# Fitting a nanobody to a bacterial metal-binding protein

How does one binder satisfy a surface that is charged in some places and greasy in others? This site on a bacterial metal-binding protein mixes aromatic rings and lysines in its loops with an aspartate, a leucine and glutamines along a helix. Burying the nonpolar groups can pay, but polar groups stripped of water need new partners.

Target sequence: MTQPAKIYHHAYFTNQQIADLIQSQAITIGGNKNLKIYGTLKCKSGKRMKRKNRVFFKSEQDAIACGYRPCGNCMRQAYLNNNSAKTD

Starting nanobody: QVQLQESGGGLEQPGGSLRLSCATSGVTFDADILGWYRQAPGKQRELVATFVNGSRIRYADFVEGRFTISRDNAKNTVYLQMNGLRPEDTAVYYCHALSSEPTRPPPYNYWGQGTQVTVSS

The predicted pose of the binder on its target:
């Protein structure tokens, strides 16, 4: 059985704790909890996001399991695939 | 009730050793961040050593190889072996567990009551 997907809310972790989690690969994906959009950790939209809205995931699969959709900018191919599946 | 319980503090001489223990329960042993912080009088709480994601270990620079964090899965206990103690290590040492809950905030965030370590000058 798979474990439930984890969502890391930036508001409750220090920046160093997030950096450590990224280095350990517990975190590879960022997201915006208000918009329910996920993207790469280097996405420019993430840099301008308020800390209270910023979340992190271990993987793209975890973000999807939590109901997040790919960012149209930094996750372009996943975004296009996701929109195609929804029109089906 | 009590989610983290520190013990093992005390008074030591410079160059001495102490071993701190943190008894955990249930969810705290599996936390994403589980380790030790310290706070000297008039200073902010600072990292000493921690497990990250259950396996990666991070030490603060001031540890300089003198302290070792370890864990005992059978006892759900985290340890801090402190060797080469110096007067500047004098502080209250806290066990800290921080984890994310799936799909809900806030994360589990626990601190112990602290154990005093005093190194004479």
């Amino acid at each position: 059985m798979t474990q439930p997907a984890k969502i890391y809310h930036h508001a409750y972790f220090t920046n160093q704790q997030i950096a450590d989690l990224i280095q350990s690969q517990a975190i590879t994906i960022g997201g915006n909890k208000n918009l329910k959009i996920y993207g790469t950790l280097k996405c420019k939209s993430g840099k301008r996001m308020k800390r209270k809205n910023r979340v992190f995931f271990k993987s793209e699969q975890d973000a999807i399991a939590c109901g997040y959709r790919p960012c149209g900018n930094c996750m372009r191919q996943a975004y296009l695939n996701n929109n195609s599946a929804k029109t089906d | 009730q009590v989610q983290l319980q520190e013990s093992g503090g005390g008074l030591e001489q410079p160059g001495g050793s102490l071993r701190l223990s943190c008894a955990t329960s249930g969810v705290t042993f599996d936390a994403d961040i589980l380790g030790w912080y310290r706070q000297a009088p008039g200073k902010q709480r600072e990292l000493v050593a921690t497990f990250v994601n259950g396996s990666r270990i991070r030490y603060a620079d001031f540890v300089e190889g003198r302290f070792t964090i370890s864990r005992d899965n059978a006892k759900n206990t985290v340890y801090l072996q402190m060797n080469g103690l110096r007067p500047e290590d004098t502080a209250v040492y806290y066990c800290h567990a921080l984890s994310s809950e799936p799909t809900r905030p806030p994360p589990y965030n626990y601190w112990g009551q602290g154990t005093q370590v005093t190194v004479s000058s």

All structures and outcomes here are computed, not measured. Numbering runs sequentially along each chain, without an antibody numbering scheme. Mutations are always in the nanobody, mostly in its binding loops, the CDRs. Each candidate is compared with the parent sequence, the best design so far.

## R58E and S99G

What happens with a charge reversal in CDR2 and a glycine in CDR3?

Result: Predicted affinity decreases. The candidate has no reliable pose. In the parent, R58 lies against target Q16 and forms a salt bridge with target D20, which glutamate would probably repel. S99 only grazes the target, but its share of the loss is unknown.

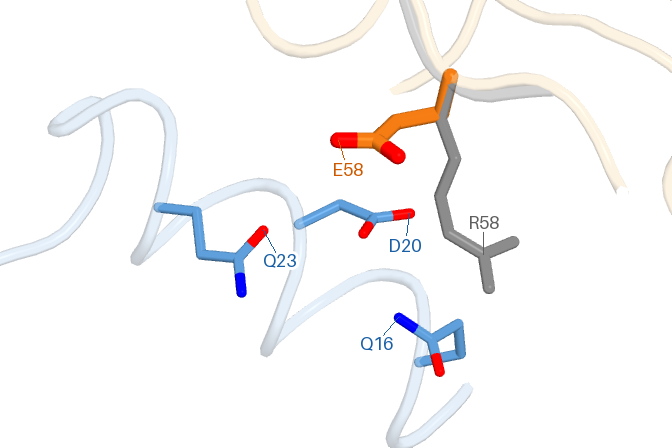
R58E overlaid on the parent's pose near target Q16, D20 and Q23, with the old side chain gray, the new one orange and target residues blue. Dashes in these pictures mark polar contacts in a single prediction; a bond that most other predictions lack is treated as absent in the text.

## V52S and L98Y

Can two aliphatic residues give way to hydroxyl-bearing ones?

Result: The modelled interaction gets much weaker. V52 normally rests against target D20 and L21, and L98 against target F13. No dependable pose remains, and either lost nonpolar surface at 52 or crowding at 98 could be responsible.

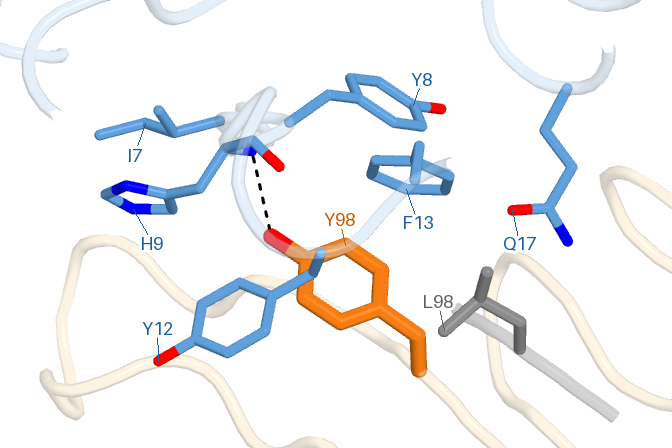
L98Y beside target Y12, F13 and Q17.

## P107R

Does arginine suit this CDR3 position?

Result: The candidate underperforms in silico. The parent's P107 sits against target Y12, whereas the mutant's placement is uncertain. Proline may matter both for covering the ring and for stiffening the loop.

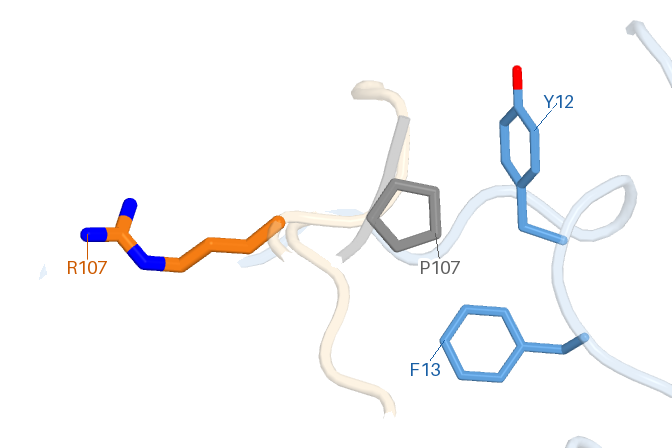
P107R overlaid on the parent's pose near target Y12 and F13.

## S99Q

What about a longer polar side chain in CDR3?

Result: S99Q is expected to hurt. Serine only brushes target K6 and F13, yet glutamine leaves the binding geometry unresolved. Such light contacts do not explain the loss.

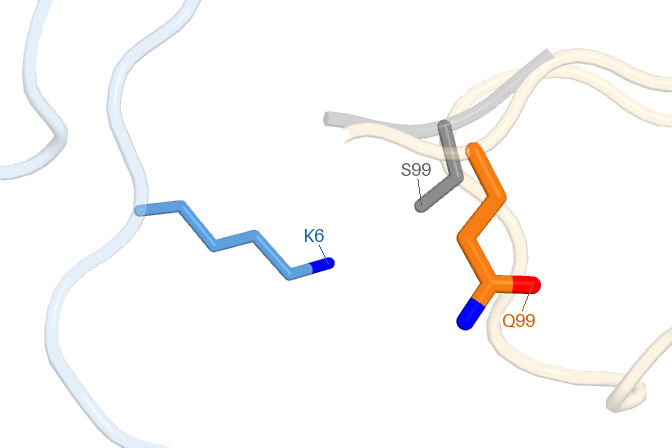
S99Q near target K6.

## N53G and S100V

How do glycine in CDR2 and valine in CDR3 fare?

Result: Predicted affinity increases sharply. S100 touched target Y8 and hydrogen-bonded to the backbone of target I7; V100 instead nestles against target K6, Y8 and F13. G53 trades asparagine's contact with target A26 for glancing ones with L21, S24 and A26, and nanobody Y37 loses its hydrogen bond to target Q17.

Nonpolar burial at 100 plausibly outweighs the lost bonds, though neither mutation is tested alone. Both enter the parent sequence.

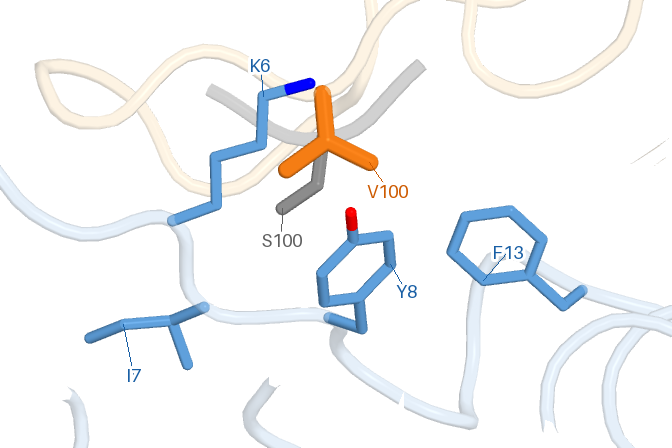
S100V among target K6, I7, Y8 and F13.

## R58L and P107L

Can leucine serve in both CDR2 and CDR3?

Result: The pair underperforms badly in silico. No pose can be trusted. Leucine cannot reproduce R58's salt bridge to target D20, and it may fit less neatly than P107, which now meets target Y12 and F13.

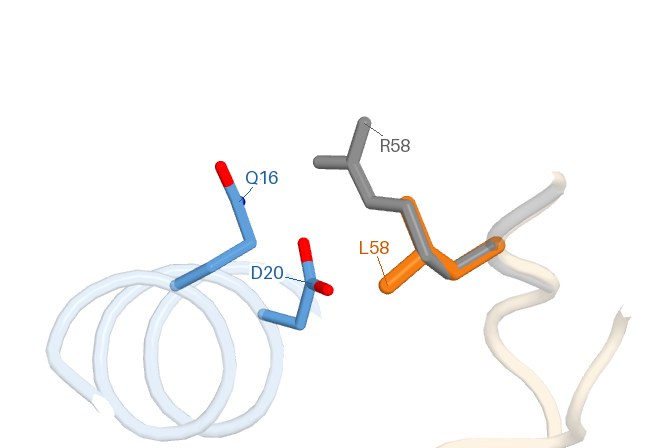
R58L overlaid on the parent's pose near target Q16 and D20.

## V100L and P107E

What if CDR3 takes a larger aliphatic residue and an acid?

Result: Predicted affinity decreases steeply. L100 retains valine's partners, but E107 lets go of target Y12 and F13. Nanobody I33 and Y108 gain contacts with target L21 and Y12, respectively, while the R56 salt bridge to target D20 and the P105 contact with target H9 disappear. A carboxylate probably covers aromatic rings poorly, although leucine may contribute too.

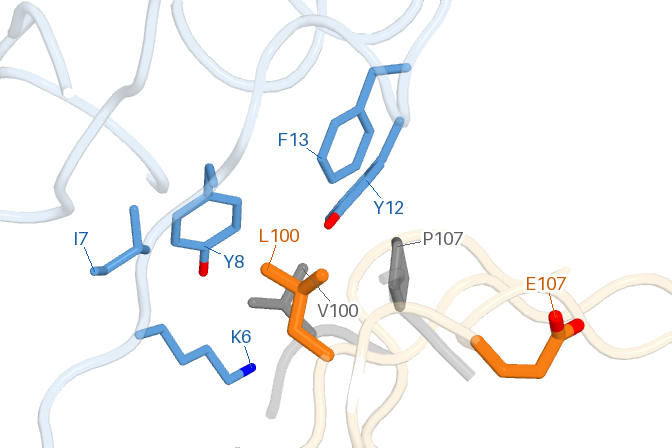
V100L and P107E with target K6, Y8, Y12 and F13.

## V52K

Is there a place for lysine here in CDR2?

Result: This mutation is expected to hurt considerably. Valine's fit against target D20 and L21 gives way to an uncertain pose. Pairing with D20 might seem attractive, but as with serine earlier, the position appears to prefer a compact nonpolar group.

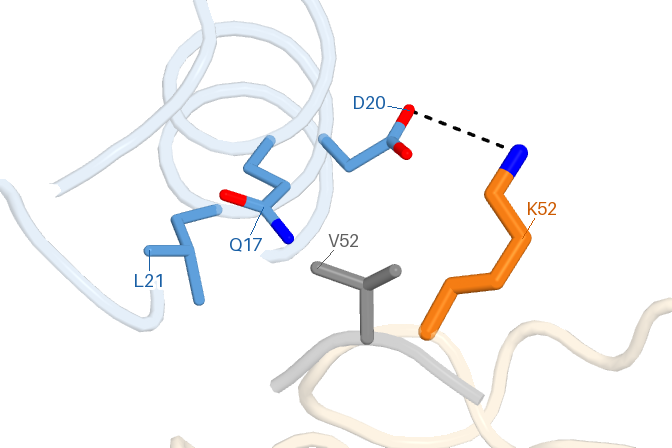
V52K near target Q17, D20 and L21.

## R58L and P105L

Does leucine at 58 behave differently alongside another CDR3 mutation?

Result: The modelled interaction becomes far weaker. L105 maintains proline's contact with target H9, and V100 gains a backbone hydrogen bond to target K6. However, L58 leaves target Q16 and merely skims D20, and both R58's and R56's salt bridges to that aspartate vanish. Losing this charge pairing is a likely cause.

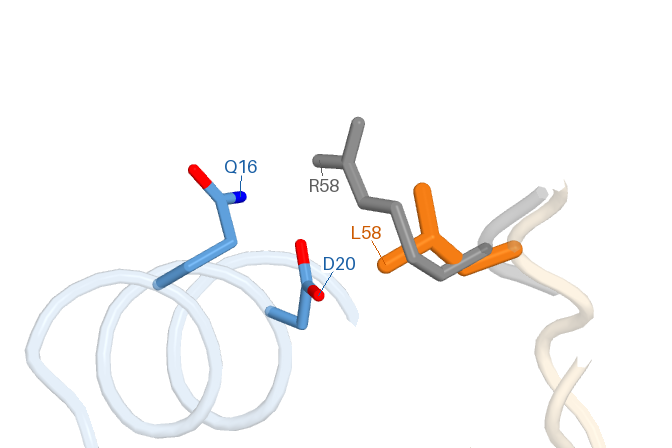
R58L beside target Q16 and D20.

## G53M and P105A

What comes of enlarging one residue and trimming another?

Result: Predicted affinity goes down. M53 makes firmer contact than glycine with target L21 and A26, while A105 exchanges proline's hold on target H9 for faint touches on H9 and Y12. Either the added contact fails to compensate, or methionine carries its own cost.

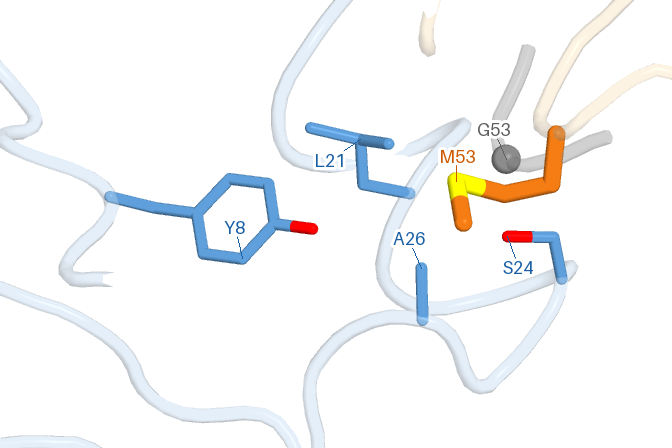
G53M near target L21, S24 and A26.

## T103G

What does removing a CDR3 side chain do?

Result: T103G outperforms the parent in silico. Threonine has no persistent target contact, and glycine only grazes target Q3 and A5. Glycine's backbone freedom may let this proline-rich loop settle more comfortably. The mutation joins the parent sequence.

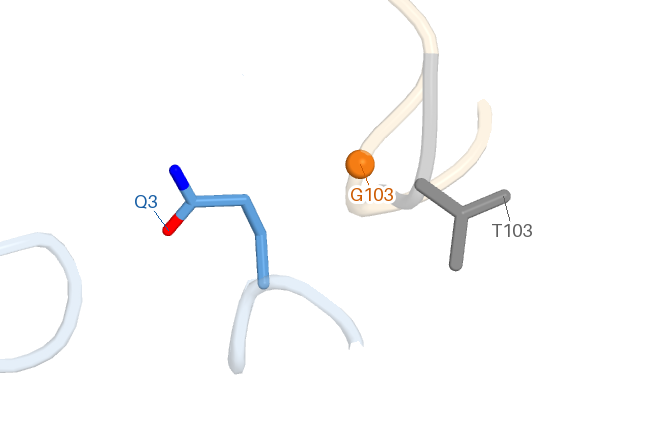
T103G near target Q3.

## G103I

How does isoleucine compare at the same position?

Result: Predicted affinity drops substantially. The light touches on target Q3 and A5 go, and neighbouring P102 loses target K6. Isoleucine, like threonine, branches close to the backbone, which may restrict the turn.

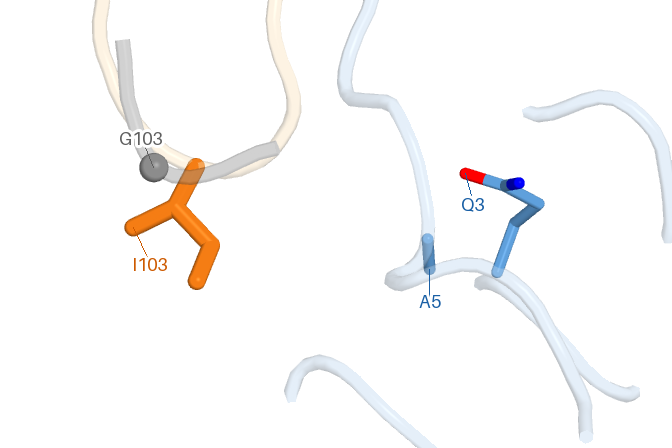
G103I near target Q3 and A5.

## P105E and N109H

What follows from putting glutamate and histidine into CDR3?

Result: The modelled interaction gets stronger. P105 lay against target H9. E105 keeps that contact, adds packing and a hydrogen bond with target Y12, and forms a salt bridge with target K33. Position 109 has no lasting contact before or after, so glutamate is the likelier contributor, though it is not isolated. Both mutations are carried forward.

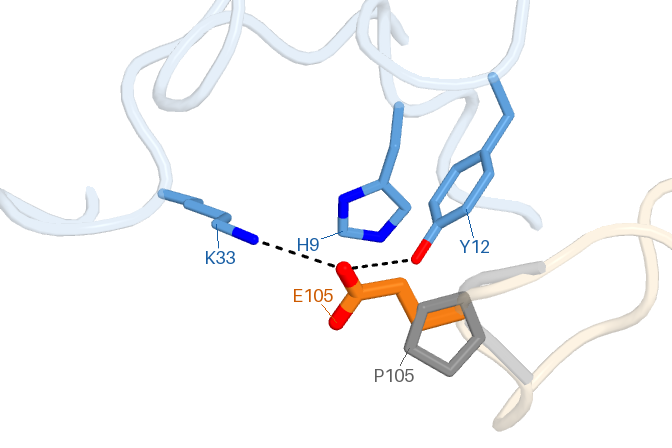
P105E with target H9, Y12 and K33.

## V100I

Does one extra carbon matter?

Result: V100I underperforms in silico. Isoleucine meets target K6, Y8 and F13 just as valine does, so the contacts offer no explanation. The space may simply fit valine more closely.

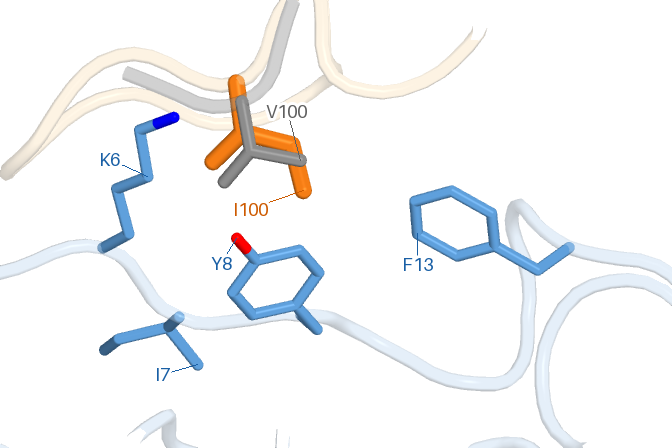
V100I among target K6, I7, Y8 and F13.

## I33V and R58F

How about a smaller CDR1 residue with an aromatic one in CDR2?

Result: The combination is expected to hurt. I33 presses against target F13 and Q17, which valine scarcely reaches. F58 loses the salt bridge to target D20 and only brushes Q16. Nanobody V52 picks up target Q17, apparently too little to offset these losses.

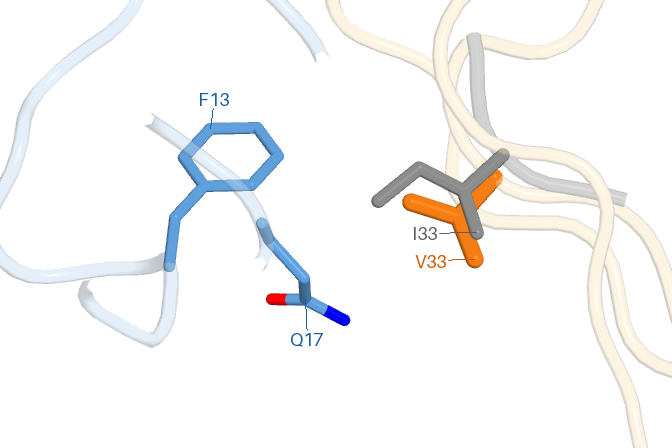
I33V beside target F13 and Q17.

## L98R and P102A

Can CDR3 accommodate arginine and alanine together?

Result: Predicted affinity falls. R98 swaps leucine's contact with target F13 for contact with Y12 and a hydrogen bond to its backbone. P102 spans target P4, A5 and K6, but alanine keeps only A5.

Nanobody V100 gains a backbone hydrogen bond to target K6, and P107 gains target F13. Meanwhile, the salt bridges from D32 to target K6 and from E105 to target K33 break, which may outweigh those gains.

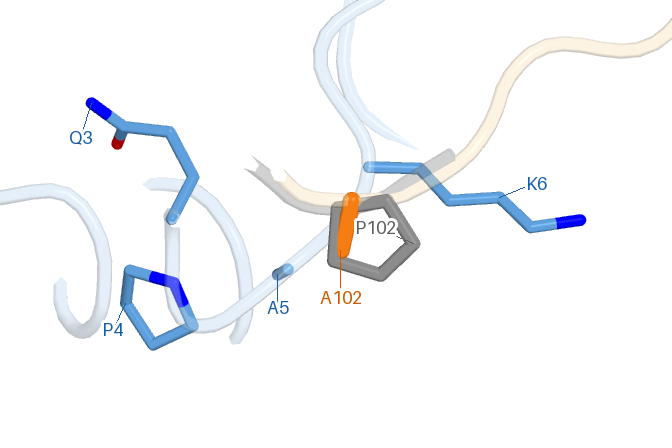
P102A near target P4, A5 and K6.

## S55W and P102S

What do tryptophan in CDR2 and serine in CDR3 bring?

Result: The modelled interaction weakens. Where S55 grazed target S24, W55 lies against it and hydrogen-bonds to its backbone; nanobody R56 also gains contact there. S102 touches target P4 and bonds to its backbone, but gives up A5 and K6. Proline's broader coverage and rigidity may be worth more, though tryptophan's effect cannot be separated.

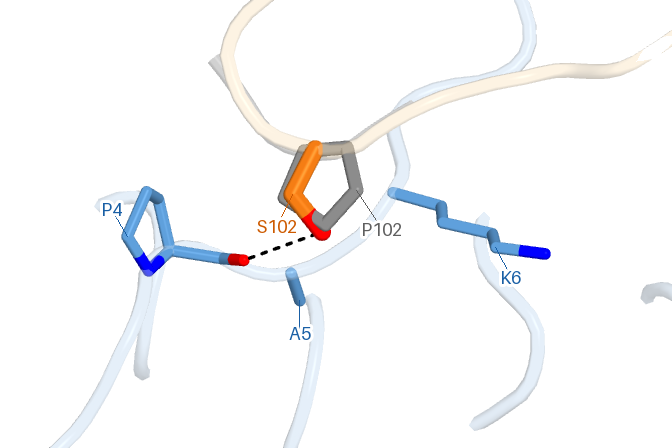
P102S near target P4, A5 and K6.

## E105D

Is a shorter acid equivalent?

Result: Predicted affinity decreases. Aspartate stays against target H9 and Y12 but loses both the hydrogen bond to Y12 and the salt bridge to target K33. The charge is unchanged, so reach appears to be what counts.

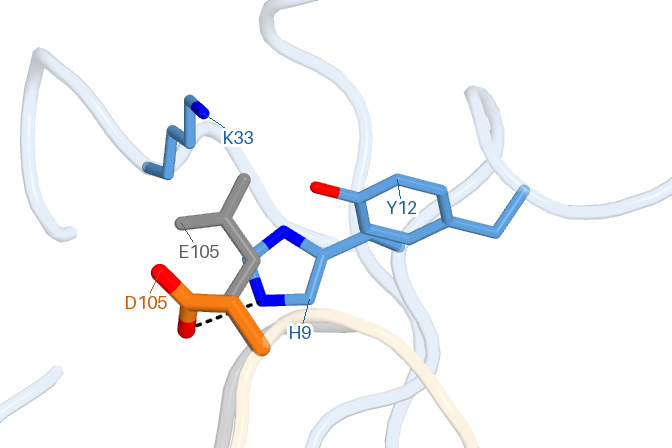
E105D with target H9, Y12 and K33.

## V100F

Does an aromatic ring suit position 100?

Result: V100F is expected to hurt greatly. Phenylalanine retains target K6 and Y8 but exchanges F13 for I7. Although E105 gains a hydrogen bond to target H9, P102 loses target P4, A5 and K6. The bulky ring seems to displace the loop.

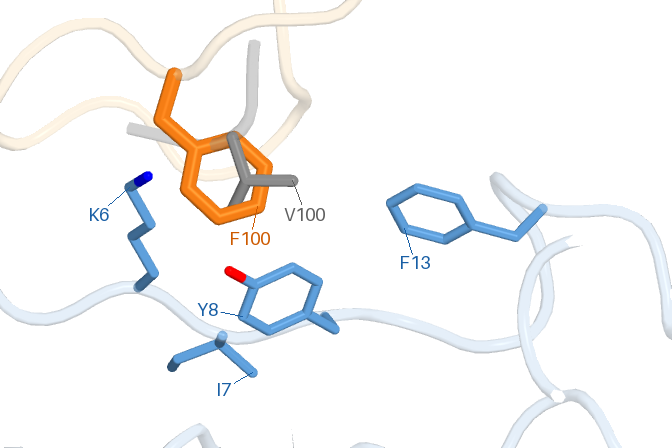
V100F among target K6, I7, Y8 and F13.

## What this target wants

The best design carries N53G, S100V, T103G, P105E and N109H. It far outperforms the starting nanobody in silico, and its interface is predicted with confidence.

Final sequence: QVQLQESGGGLEQPGGSLRLSCATSGVTFDADILGWYRQAPGKQRELVATFVGGSRIRYADFVEGRFTISRDNAKNTVYLQMNGLRPEDTAVYYCHALSVEPGREPPYHYWGQGTQVTVSS

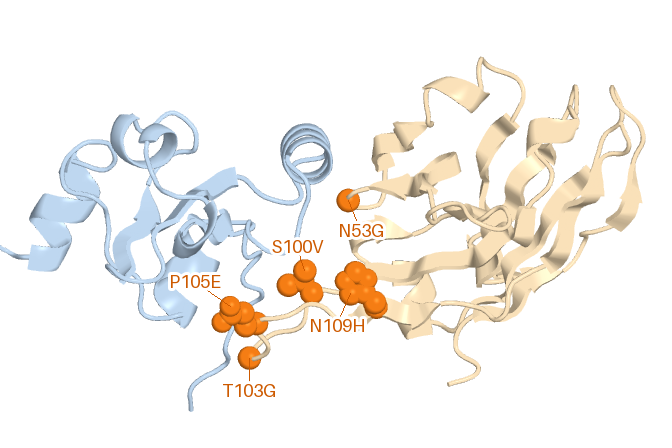
The final complex, with the target pale blue, the nanobody pale orange and side chains that differ from the start as orange spheres.

The predictions favor closely fitted nonpolar side chains: V100 against target K6, Y8 and F13, I33 and L98 against target F13, and V52 beside target L21. Prolines at 102, 106 and 107 cover the target's P4 to K6 stretch and Y12. Glycine is preferred at 103 and is retained at 53.

They also favor complementary charges with enough reach. R56 and R58 pair with target D20, D32 with target K6, and E105 with target K33 while hydrogen-bonding to Y12.

The modelled results argue against anything larger than valine at 100, branched residues at 103, a shorter acid at 105, and charge at 52 or 107. Every candidate replacing R58 or P102 also underperforms in silico, although each carries a second mutation. On this surface, a new contact seems worthwhile only when the surrounding fit and charge pairs largely survive.